The binder covers a patch of helices and neighbouring loops on an Stf0 family sulfotransferase from Pseudophaeobacter sp., where charged and nonpolar side chains lie close together. The target shown may be just one domain of the protein. All structures and binding effects here are computed predictions, not experimental findings.

Target sequence: MDQDAMTATPIKELTIVLASQRSGSTVLCQDVTAVGGLGVPNEYFLKIIGKNKPQDPSEQHVLEAIAQGQDPARPEAAAIKMMISQAPTVASYIDGGDPRPPTQATQRVIDWARARFERVAIIVECH

The binder is a nanobody, numbered sequentially along its chain, and it starts as: DVQLVESGGGLVNPGGSLRLSCAASGRTSSFNAMGWFRQAPGKEREFVVAIDFLGRTKDAVSLEGRFTISRDNAKNTVYLQINSLRPEDTAVYYCASASGVYLFPPTSESDYDYWGQGTLVTVSS

In silico complex, binder last:
Amino acid sequence: MDQDAMTATPIKELTIVLASQRSGSTVLCQDVTAVGGLGVPNEYFLKIIGKNKPQDPSEQHVLEAIAQGQDPARPEAAAIKMMISQAPTVASYIDGGDPRPPTQATQRVIDWARARFERVAIIVECH
Amino acid sequence: DVQLVESGGGLVNPGGSLRLSCAASGRTSSFNAMGWFRQAPGKEREFVVAIDFLGRTKDAVSLEGRFTISRDNAKNTVYLQINSLRPEDTAVYYCASASGVYLFPPTSESDYDYWGQGTLVTVSS
């Protein structure tokens, strides 16, 4: 199993698929995957929020969720789908404190990503 | 654009302690992990200890826990505390940083992208 090889490779590029509704964003994630080399976006944050919330949620949980979207052929690239409604919880794991309104929280996650990854692409699903 | 500047090296007696500092400047993503390596005369450069931006640390098992890394995020500076110094600890100590996001602190020299000039620690015999 190459799981250790994938976790040992640094992630340098992150693509975030931002969605407010699920109906179009699944196809968009499939299109991103089909390009190849950008990562495999999916709702990996669902594994760490709501009823799946870890006991001591932290920035590490956010990074572990992102790592699930690493491109199998280019593991330095990862992709993740974030629903805008998830952003307040994700931002609070990064900084602590109370959740912000969704727009402010989304901007915080993007700013955080740009500080941590060498390249960040944002793909917005519009309806 | 990335700079790492070590300081704090010098001459110390066996059994003593020393604290080295590494001040980092440049893009934040260039310092996601920071570590200390050392090169004794006639030997290859070896890993000592590292810390990542989450505060997780990894040290070389052979150094028996005598080397502790810490990080001051406000000053963008890492420190190396060296305790119970021995003559074999005499070396040039290098600060290094790695870009990208690792799930745990990297320990290989090839993982580190940026290097300081080194600071000499001499332990009298």
């Amino acid at each position: 199993m190459d799981q250790d090889a994938m976790t040992a490779t640094p992630i340098k590029e992150l693509t975030i698929v931002l969605a407010s509704q699920r109906s179009g964003s699944t196809v968009l994630c499939q299109d991103v995957t089909a390009v190849g080399g950008l990562g495999v976006p999916n709702e990996y944050f669902l594994k760490i929020i709501g009823k799946n919330k870890p006991q001591d949620p932290s920035e590490q949980h956010v990074l572990e969720a992102i790592a699930q979207g690493q491109d199998p052929a280019r593991p330095e690239a990862a992709a993740i789908k974030m629903m805008i409604s998830q952003a307040p919880t994700v931002a609070s794991y990064i900084d602590g404190g109370d959740p912000r309104p969704p727009t402010q929280a989304t901007q915080r996650v993007i700013d955080w990503a740009r500080a941590r990854f060498e390249r960040v692409a944002i793909i917005v699903e519009c309806h | 654009d990335v700079q790492l500047v070590e300081s704090g090296g010098g001459l110390v007696n066996p059994g003593g302690s020393l604290r080295l500092s590494c001040a980092a400047s440049g893009r934040t993503s260039s310092f996601n992990a920071m570590g200390w390596f050392r090169q004794a005369p006639g030997k290859e450069r070896e890993f000592v200890v590292a810390i990542d931006f989450l505060g997780r640390t990894k040290d070389a098992v052979s150094l028996e826990g005598r080397f502790t890394i810490s990080r001051d995020n406000a000053k963008n500076t890492v420190y190396l505390q060296i305790n119970s110094l021995r003559p074999e600890d005499t070396a040039v100590y290098y600060c290094a940083s790695a870009s990208g996001v690792y799930l745990f602190p990297p320990t290989s020299e090839s993982d580190y992208d940026y290097w300081g000039q080194g600071t000499l620690v001499t332990v009298s015999s």

The starting design is the current lead until a trial improves on it.

## Trial 1: S99Y

Is the S99Y variant predicted to be a stronger or weaker binder than the current lead? Much weaker. In the binder's CDR3 loop, S99 rests against the target's E118 and hydrogen-bonds to it. With tyrosine, the binder has no reliable placement. The ring probably carries its hydroxyl too far out to replace serine's.

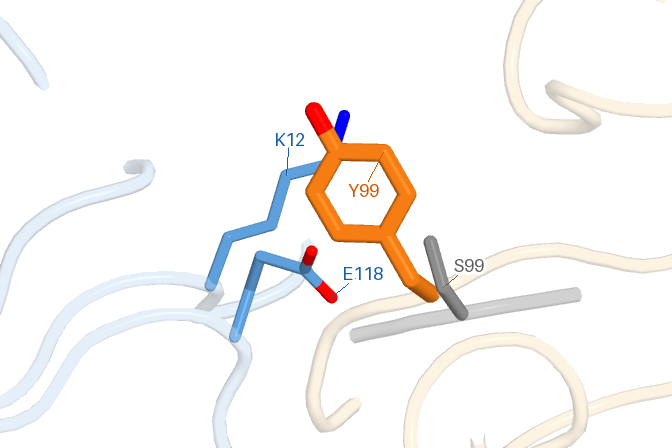
S99Y beside target K12 and E118, with the old side chain gray, the new one orange and target residues blue. Dashes in these pictures mark polar contacts in a single prediction; the text counts only contacts that most of the models share.

## Trial 2: S99P and G100S

True or false: S99P with G100S changes predicted binding very little. False; it deteriorates sharply. Proline removes the hydroxyl that bonds to target E118, while serine adds a side chain where G100 only grazes target P10, I11, K12 and E118. The complex becomes uncertain, and either CDR3 edit could be responsible.

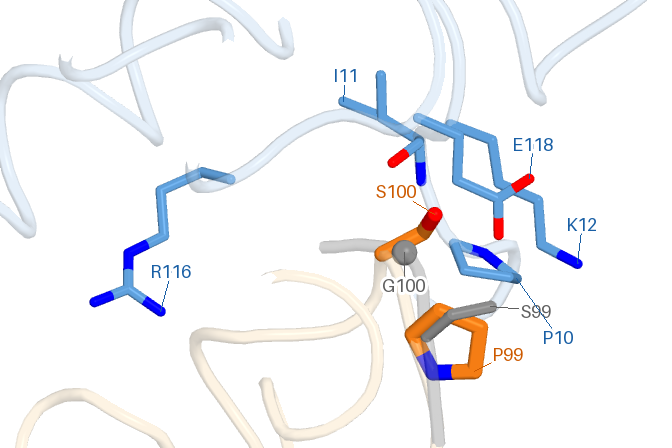
S99P and G100S laid onto the earlier design's pose, near target P10, I11, K12, R116 and E118.

## Trial 3: L54T and G100W

Are L54T and G100W likely to make the binder stickier? No, it is predicted to be far less sticky. L54, in CDR2, lies against target E59, Q60 and L63, and threonine offers them less nonpolar surface. Tryptophan may not fit where glycine sits. No dependable pose emerges, and the two effects cannot be separated.

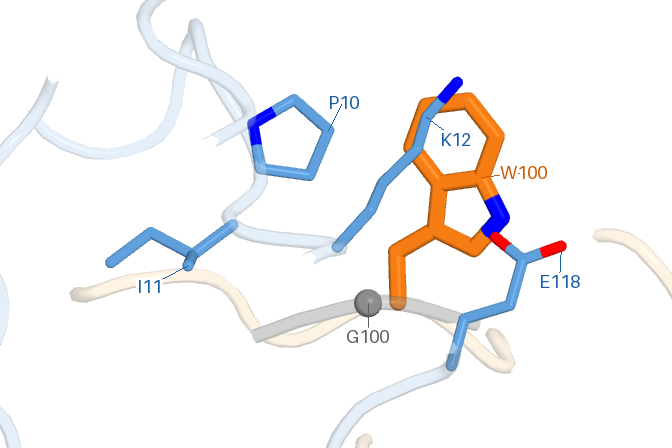
G100W with target P10, I11, K12 and E118.

## Trial 4: F53L and Y102L

Where does the variant with F53L and Y102L stand in predicted binding? About level with the current lead, which stays. In CDR2, F53 touches target L63 and R116, whereas leucine keeps only R116. In CDR3, L102 retains tyrosine's contact with target P10 and adds A8. Elsewhere, binder S29 gains contact with target F117, and binder N32 loses a hydrogen bond to R116. The gains and losses plausibly cancel.

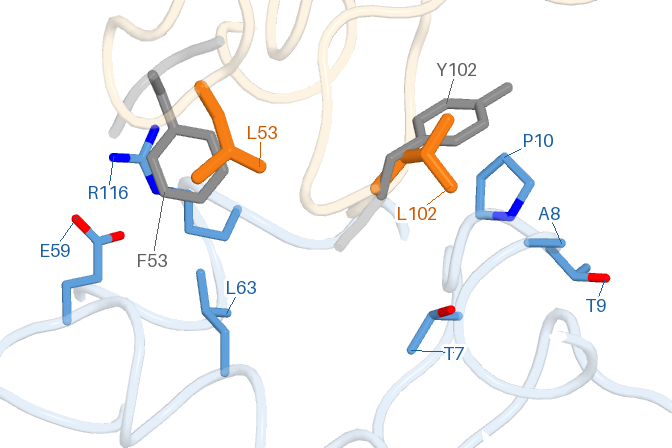
F53L and Y102L among target A8, P10, E59, L63 and R116.

## Trial 5: S29Y and G100Q

Up, down or flat: predicted binding after S29Y and G100Q? Far down. S29, in CDR1, makes a backbone-to-backbone hydrogen bond with target A115 and leans on R116. Both edits put large side chains in place of small ones, and the binder no longer settles convincingly on the target. This trial alone cannot assign the blame.

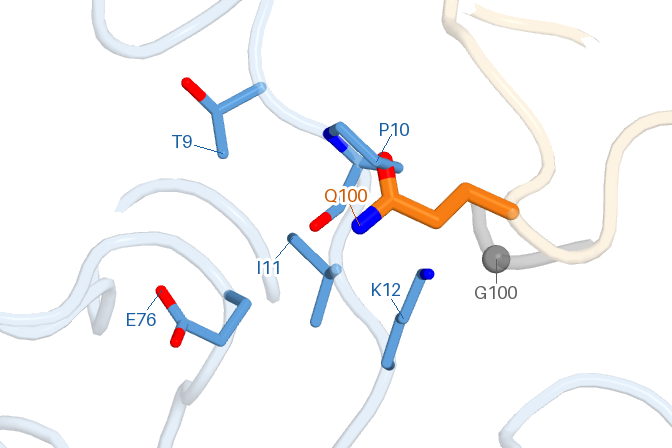
G100Q laid onto the earlier design's pose, near target T9, P10, I11, K12 and E76.

## Trial 6: L54V and Y102R

Do L54V and Y102R give a stronger or weaker predicted binder? Stronger, and this variant becomes the current lead. Valine keeps leucine's contact with target E59 but gives up Q60 and L63, while binder R56 now meets Q60. R102 touches target P10 just as tyrosine does. Added positive charge may suit this glutamate-rich site, but no new salt bridge appears, and neither edit can take the credit alone.

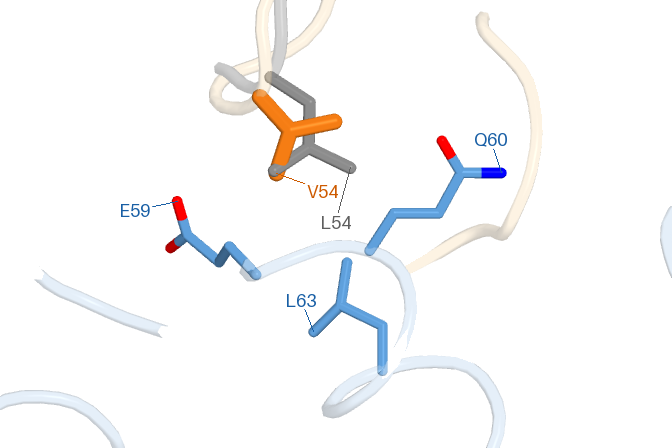
L54V beside target E59, Q60 and L63.

## Trial 7: G100Q

True or false: G100Q by itself makes little difference to predicted binding. False; it falls steeply. Glycine's light contact with target P10, I11, K12 and E118 gives way to an unreliable pose. Since glutamine is the only edit, the position evidently matters. There may be no room for a side chain, or the loop may need a backbone shape that glycine adopts most easily.

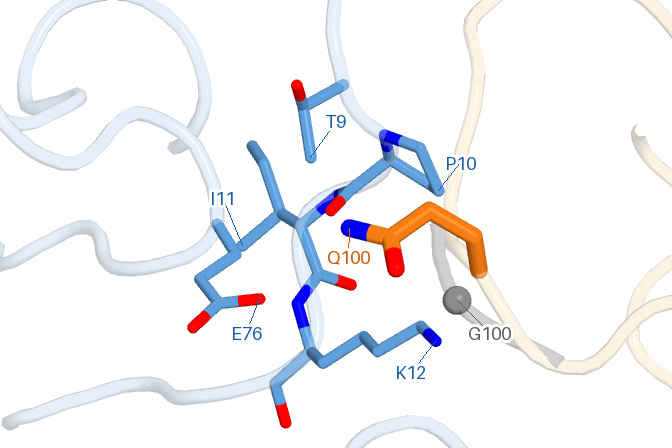
G100Q laid onto the earlier design's pose, with target T9, P10, I11, K12 and E76 drawn.

## Trial 8: V101P

Is V101P expected to make the binder stickier? No, far less sticky. V101, in CDR3, hydrogen-bonds backbone to backbone with target I11 and nestles against L63, R116 and F117. The proline variant has no trustworthy placement. Proline lacks a backbone NH and constrains the loop, so it could disturb both the bond and the nonpolar fit.

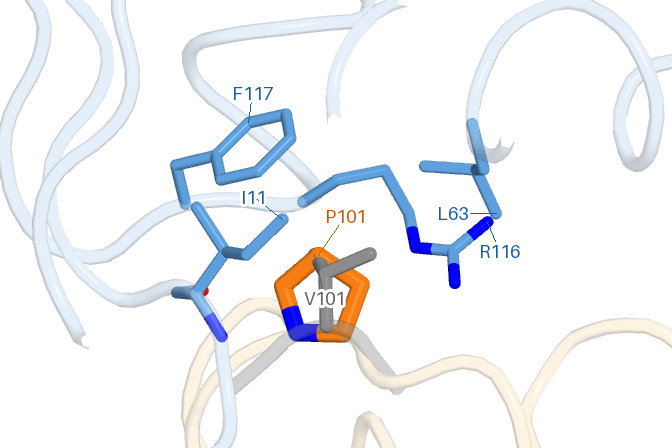
V101P with target I11, L63, R116 and F117.

## Trial 9: S29E and R56K

Where do S29E and R56K put the binder in predicted binding? Ahead of the current lead, so both edits carry forward. E29 keeps serine's backbone bond to target A115 and its contact with R116. In CDR2, K56 meets target Q60 as arginine does. The gains lie elsewhere: binder V54 reaches target L63, and the backbone of binder L103 hydrogen-bonds to Q60. The pair may let the loops seat better against that helix.

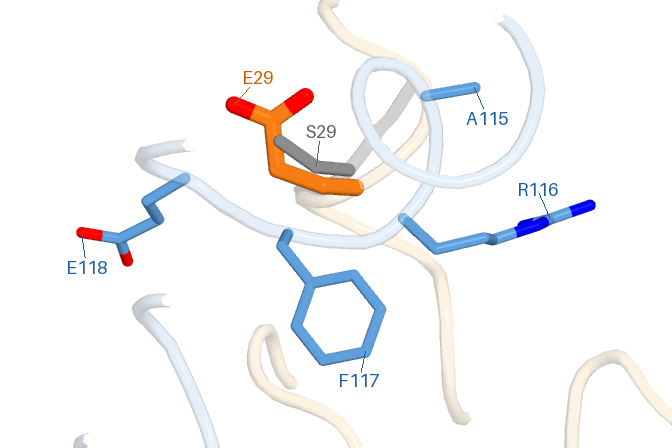
S29E near target A115, R116, F117 and E118.

## Trial 10: F53D

Up, down or flat: modelled binding after F53D? Down, by a large margin. In the current lead, the F53 ring lies against target E59, L63 and R116. With aspartate, the pose is uncertain. Although R116 could attract it, aspartate removes nonpolar surface and puts a negative charge near E59, which probably costs more.

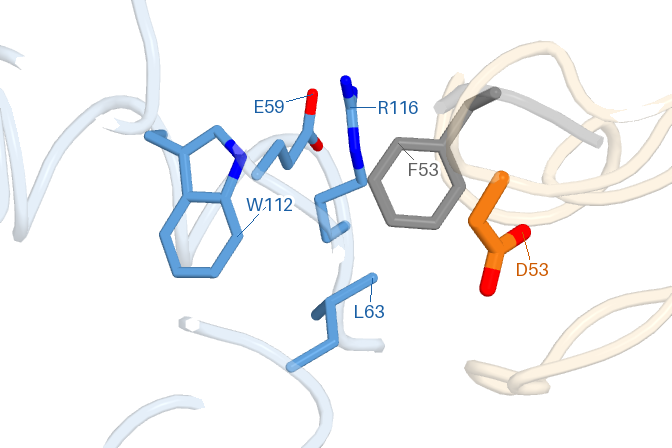
F53D among target E59, L63, W112 and R116.

## Trial 11: K56S and L103N

Is the variant with K56S and L103N a stronger or weaker binder in the prediction? Much weaker. S56 loses lysine's contact with target Q60 and finds no lasting replacement. L103, in CDR3, bonds to Q60 through its backbone and covers L63, E64 and A67, whereas asparagine merely brushes M6 and Q60.

Binder E29 gains contact with target E118, but V54 loses L63, V101 loses R116, and binder R71 comes close to the like-charged R116. Together, the shorter polar side chains appear to loosen the hold on the helix.

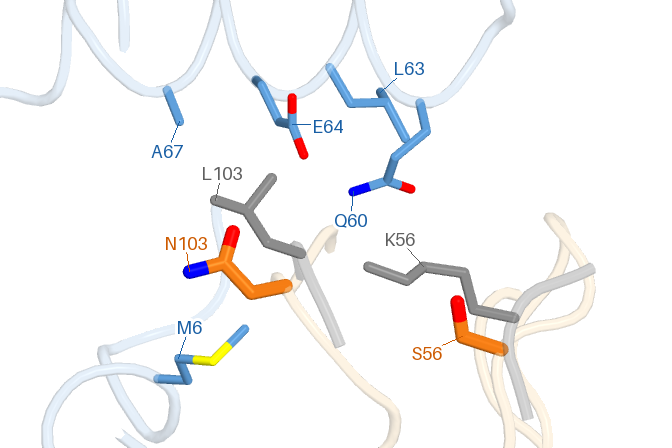
K56S and L103N with target M6, Q60, L63, E64 and A67.

## Trial 12: V101A and R102Y

True or false: V101A with R102Y leaves predicted binding nearly unchanged. False; it deteriorates greatly, and the binder's placement becomes doubtful. Alanine offers less surface than valine to target L63, R116 and F117. Tyrosine already contacts target P10 in the starting design, so V101A is the likelier cause, though it is not tested alone.

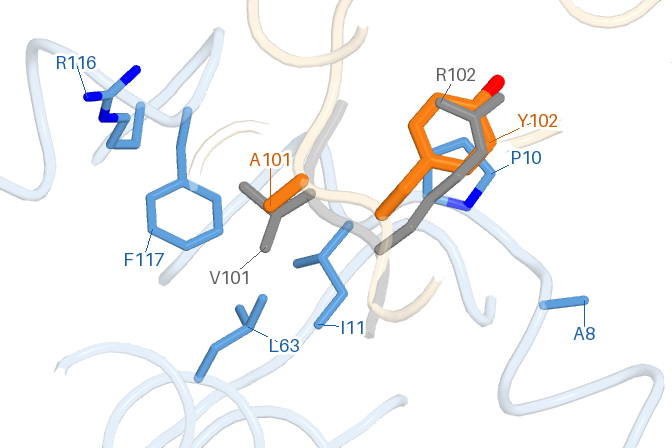
V101A and R102Y near target P10, I11, L63, R116 and F117.

## Trial 13: E29S

Is E29S likely to make the binder stickier? Yes, it is predicted to be stickier, and it becomes the current lead. The restored serine keeps the backbone bond to target A115 and the contact with R116. Binder R27, also in CDR1, now lies against target E118 and hydrogen-bonds to its backbone, although V54 loses L63.

Removing a negative charge near E118 may help CDR1 settle. This design differs from the trial 6 variant only by R56K, which points to lysine as the useful edit in trial 9.

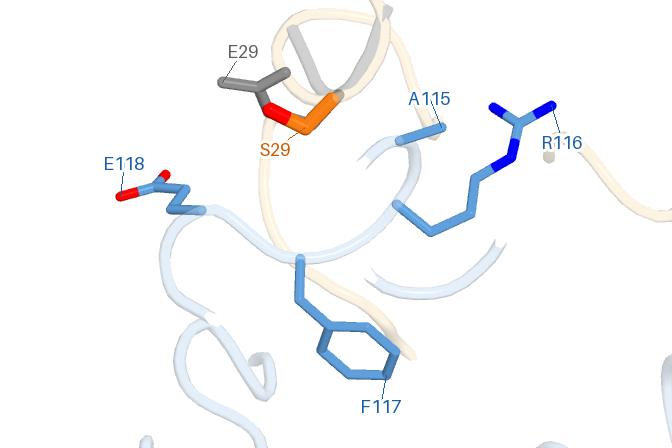
E29S beside target A115, R116, F117 and E118.

## Trial 14: K56S and V101L

Where does predicted binding stand after K56S and V101L? Far behind the current lead. Serine shortens the side chain that reaches target Q60. Leucine is nonpolar like valine, but longer and differently branched, so it may fit poorly among target L63, R116 and F117. No credible pose results, and either edit could account for that.

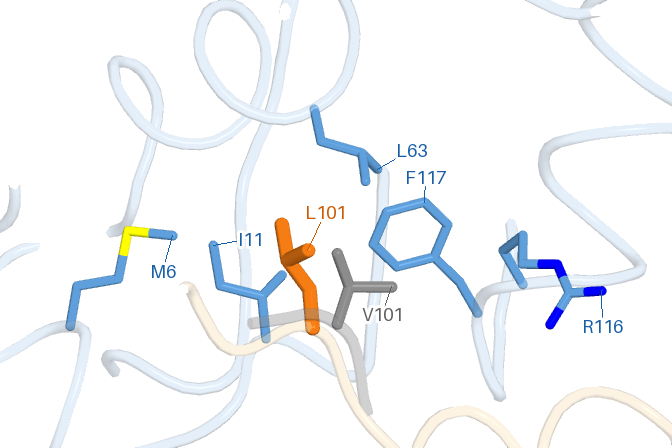
V101L with target M6, I11, L63, R116 and F117.

## Trial 15: T28N and L103R

Up, down or flat: computed binding after T28N and L103R? Well down. T28, in CDR1, only skims target A115 and R116, and asparagine makes no consistent contact. R103 keeps target A67, adds Q70 and forms a backbone bond with T7, but gives up leucine's hold on Q60, L63 and E64. Binder R27 stops resting against E118, and V101 loses R116. The pair seems to shift the binder into a poorer fit.

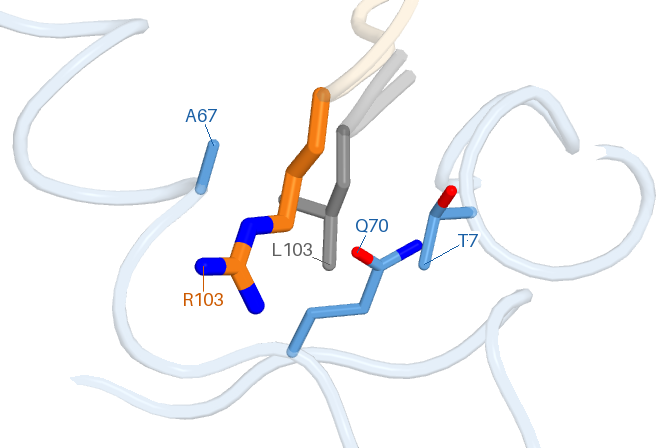
L103R with the old binder laid onto the new pose, near target T7, A67 and Q70.

## Trial 16: K56S and G100M

Do K56S and G100M make a stronger or weaker predicted binder? Much weaker, with no well-defined pose. Serine again replaces the lysine that meets target Q60, and methionine adds bulk where glycine passes P10, I11 and K12. Crowding would agree with the other edits at position 100, but K56S may also contribute.

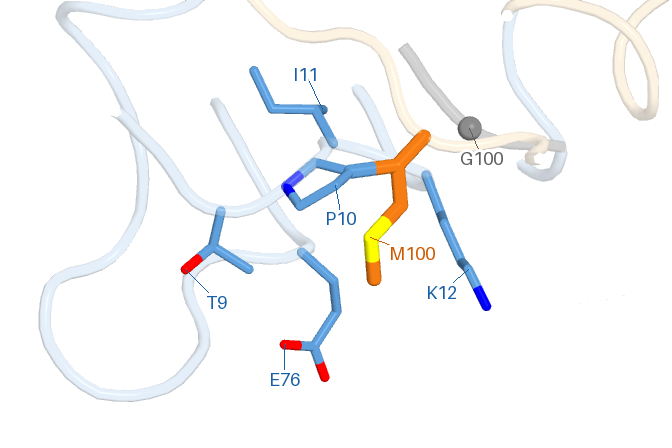
G100M near target T9, P10, I11, K12 and E76.

## Trial 17: R27G and F53Y

True or false: R27G with F53Y has little effect on predicted binding. False; it worsens greatly. G27 loses arginine's contact and hydrogen bond with target E118. Y53 keeps target R116 but leaves E59 and L63, while binder S29 loses R116 and K56 loses Q60. The missing arginine, the added hydroxyl or both may unseat these loops.

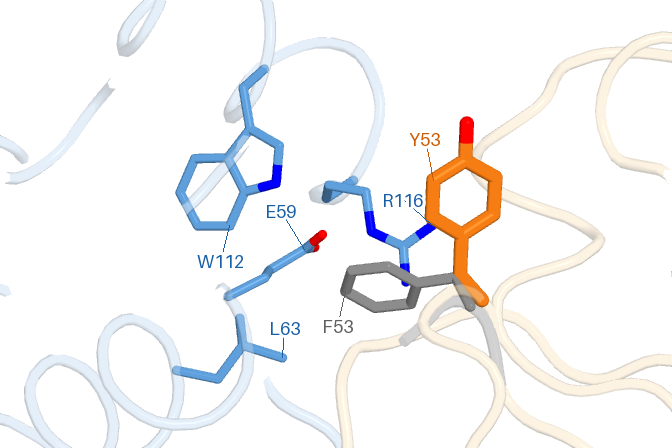
F53Y among target E59, L63, W112 and R116.

## The final design and what the predictions favor

The best design comes from trial 13 and carries L54V, R56K and Y102R. It is predicted to bind far better than the start, and its interface is modelled with confidence.

Final sequence: DVQLVESGGGLVNPGGSLRLSCAASGRTSSFNAMGWFRQAPGKEREFVVAIDFVGKTKDAVSLEGRFTISRDNAKNTVYLQINSLRPEDTAVYYCASASGVRLFPPTSESDYDYWGQGTLVTVSS

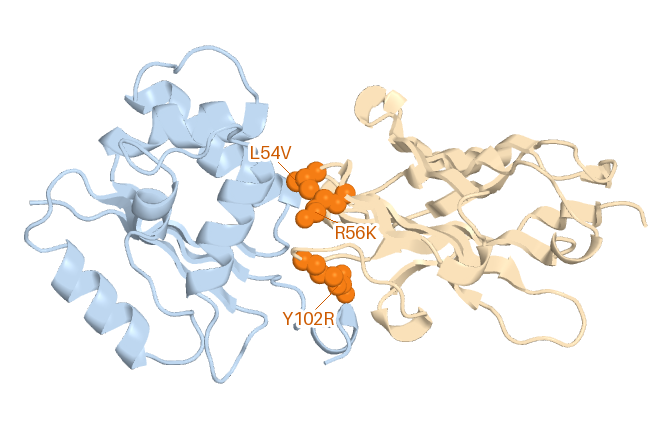
The whole final complex, with the target pale blue, the binder pale orange and the side chains that differ from the start as orange spheres.

The predictions favor a nonpolar centre, with binder F53, V101 and L103 gathered around target L63. V101 also ties the CDR3 backbone to target I11, and L103 covers the helix out to A67. Beside them, G100 is best left without a side chain, and the small S99 supplies a hydrogen bond to target E118.

At the edges, the favored binder has R27 against target E118, serine rather than glutamate at 29 beside A115, N32 bonding to R116, and lysine at 56 reaching Q60. V54 by target E59 and R102 by P10 are favored as a pair, though position 102 accepts several kinds of side chain.

The clearest things to avoid, each tested alone, are tyrosine at 99, glutamine at 100, proline at 101 and aspartate at 53. Other replacements at 99 to 101, polar residues at 103, serine at 56 and R27G with F53Y also go with much weaker predicted binding, but that evidence comes only from paired edits.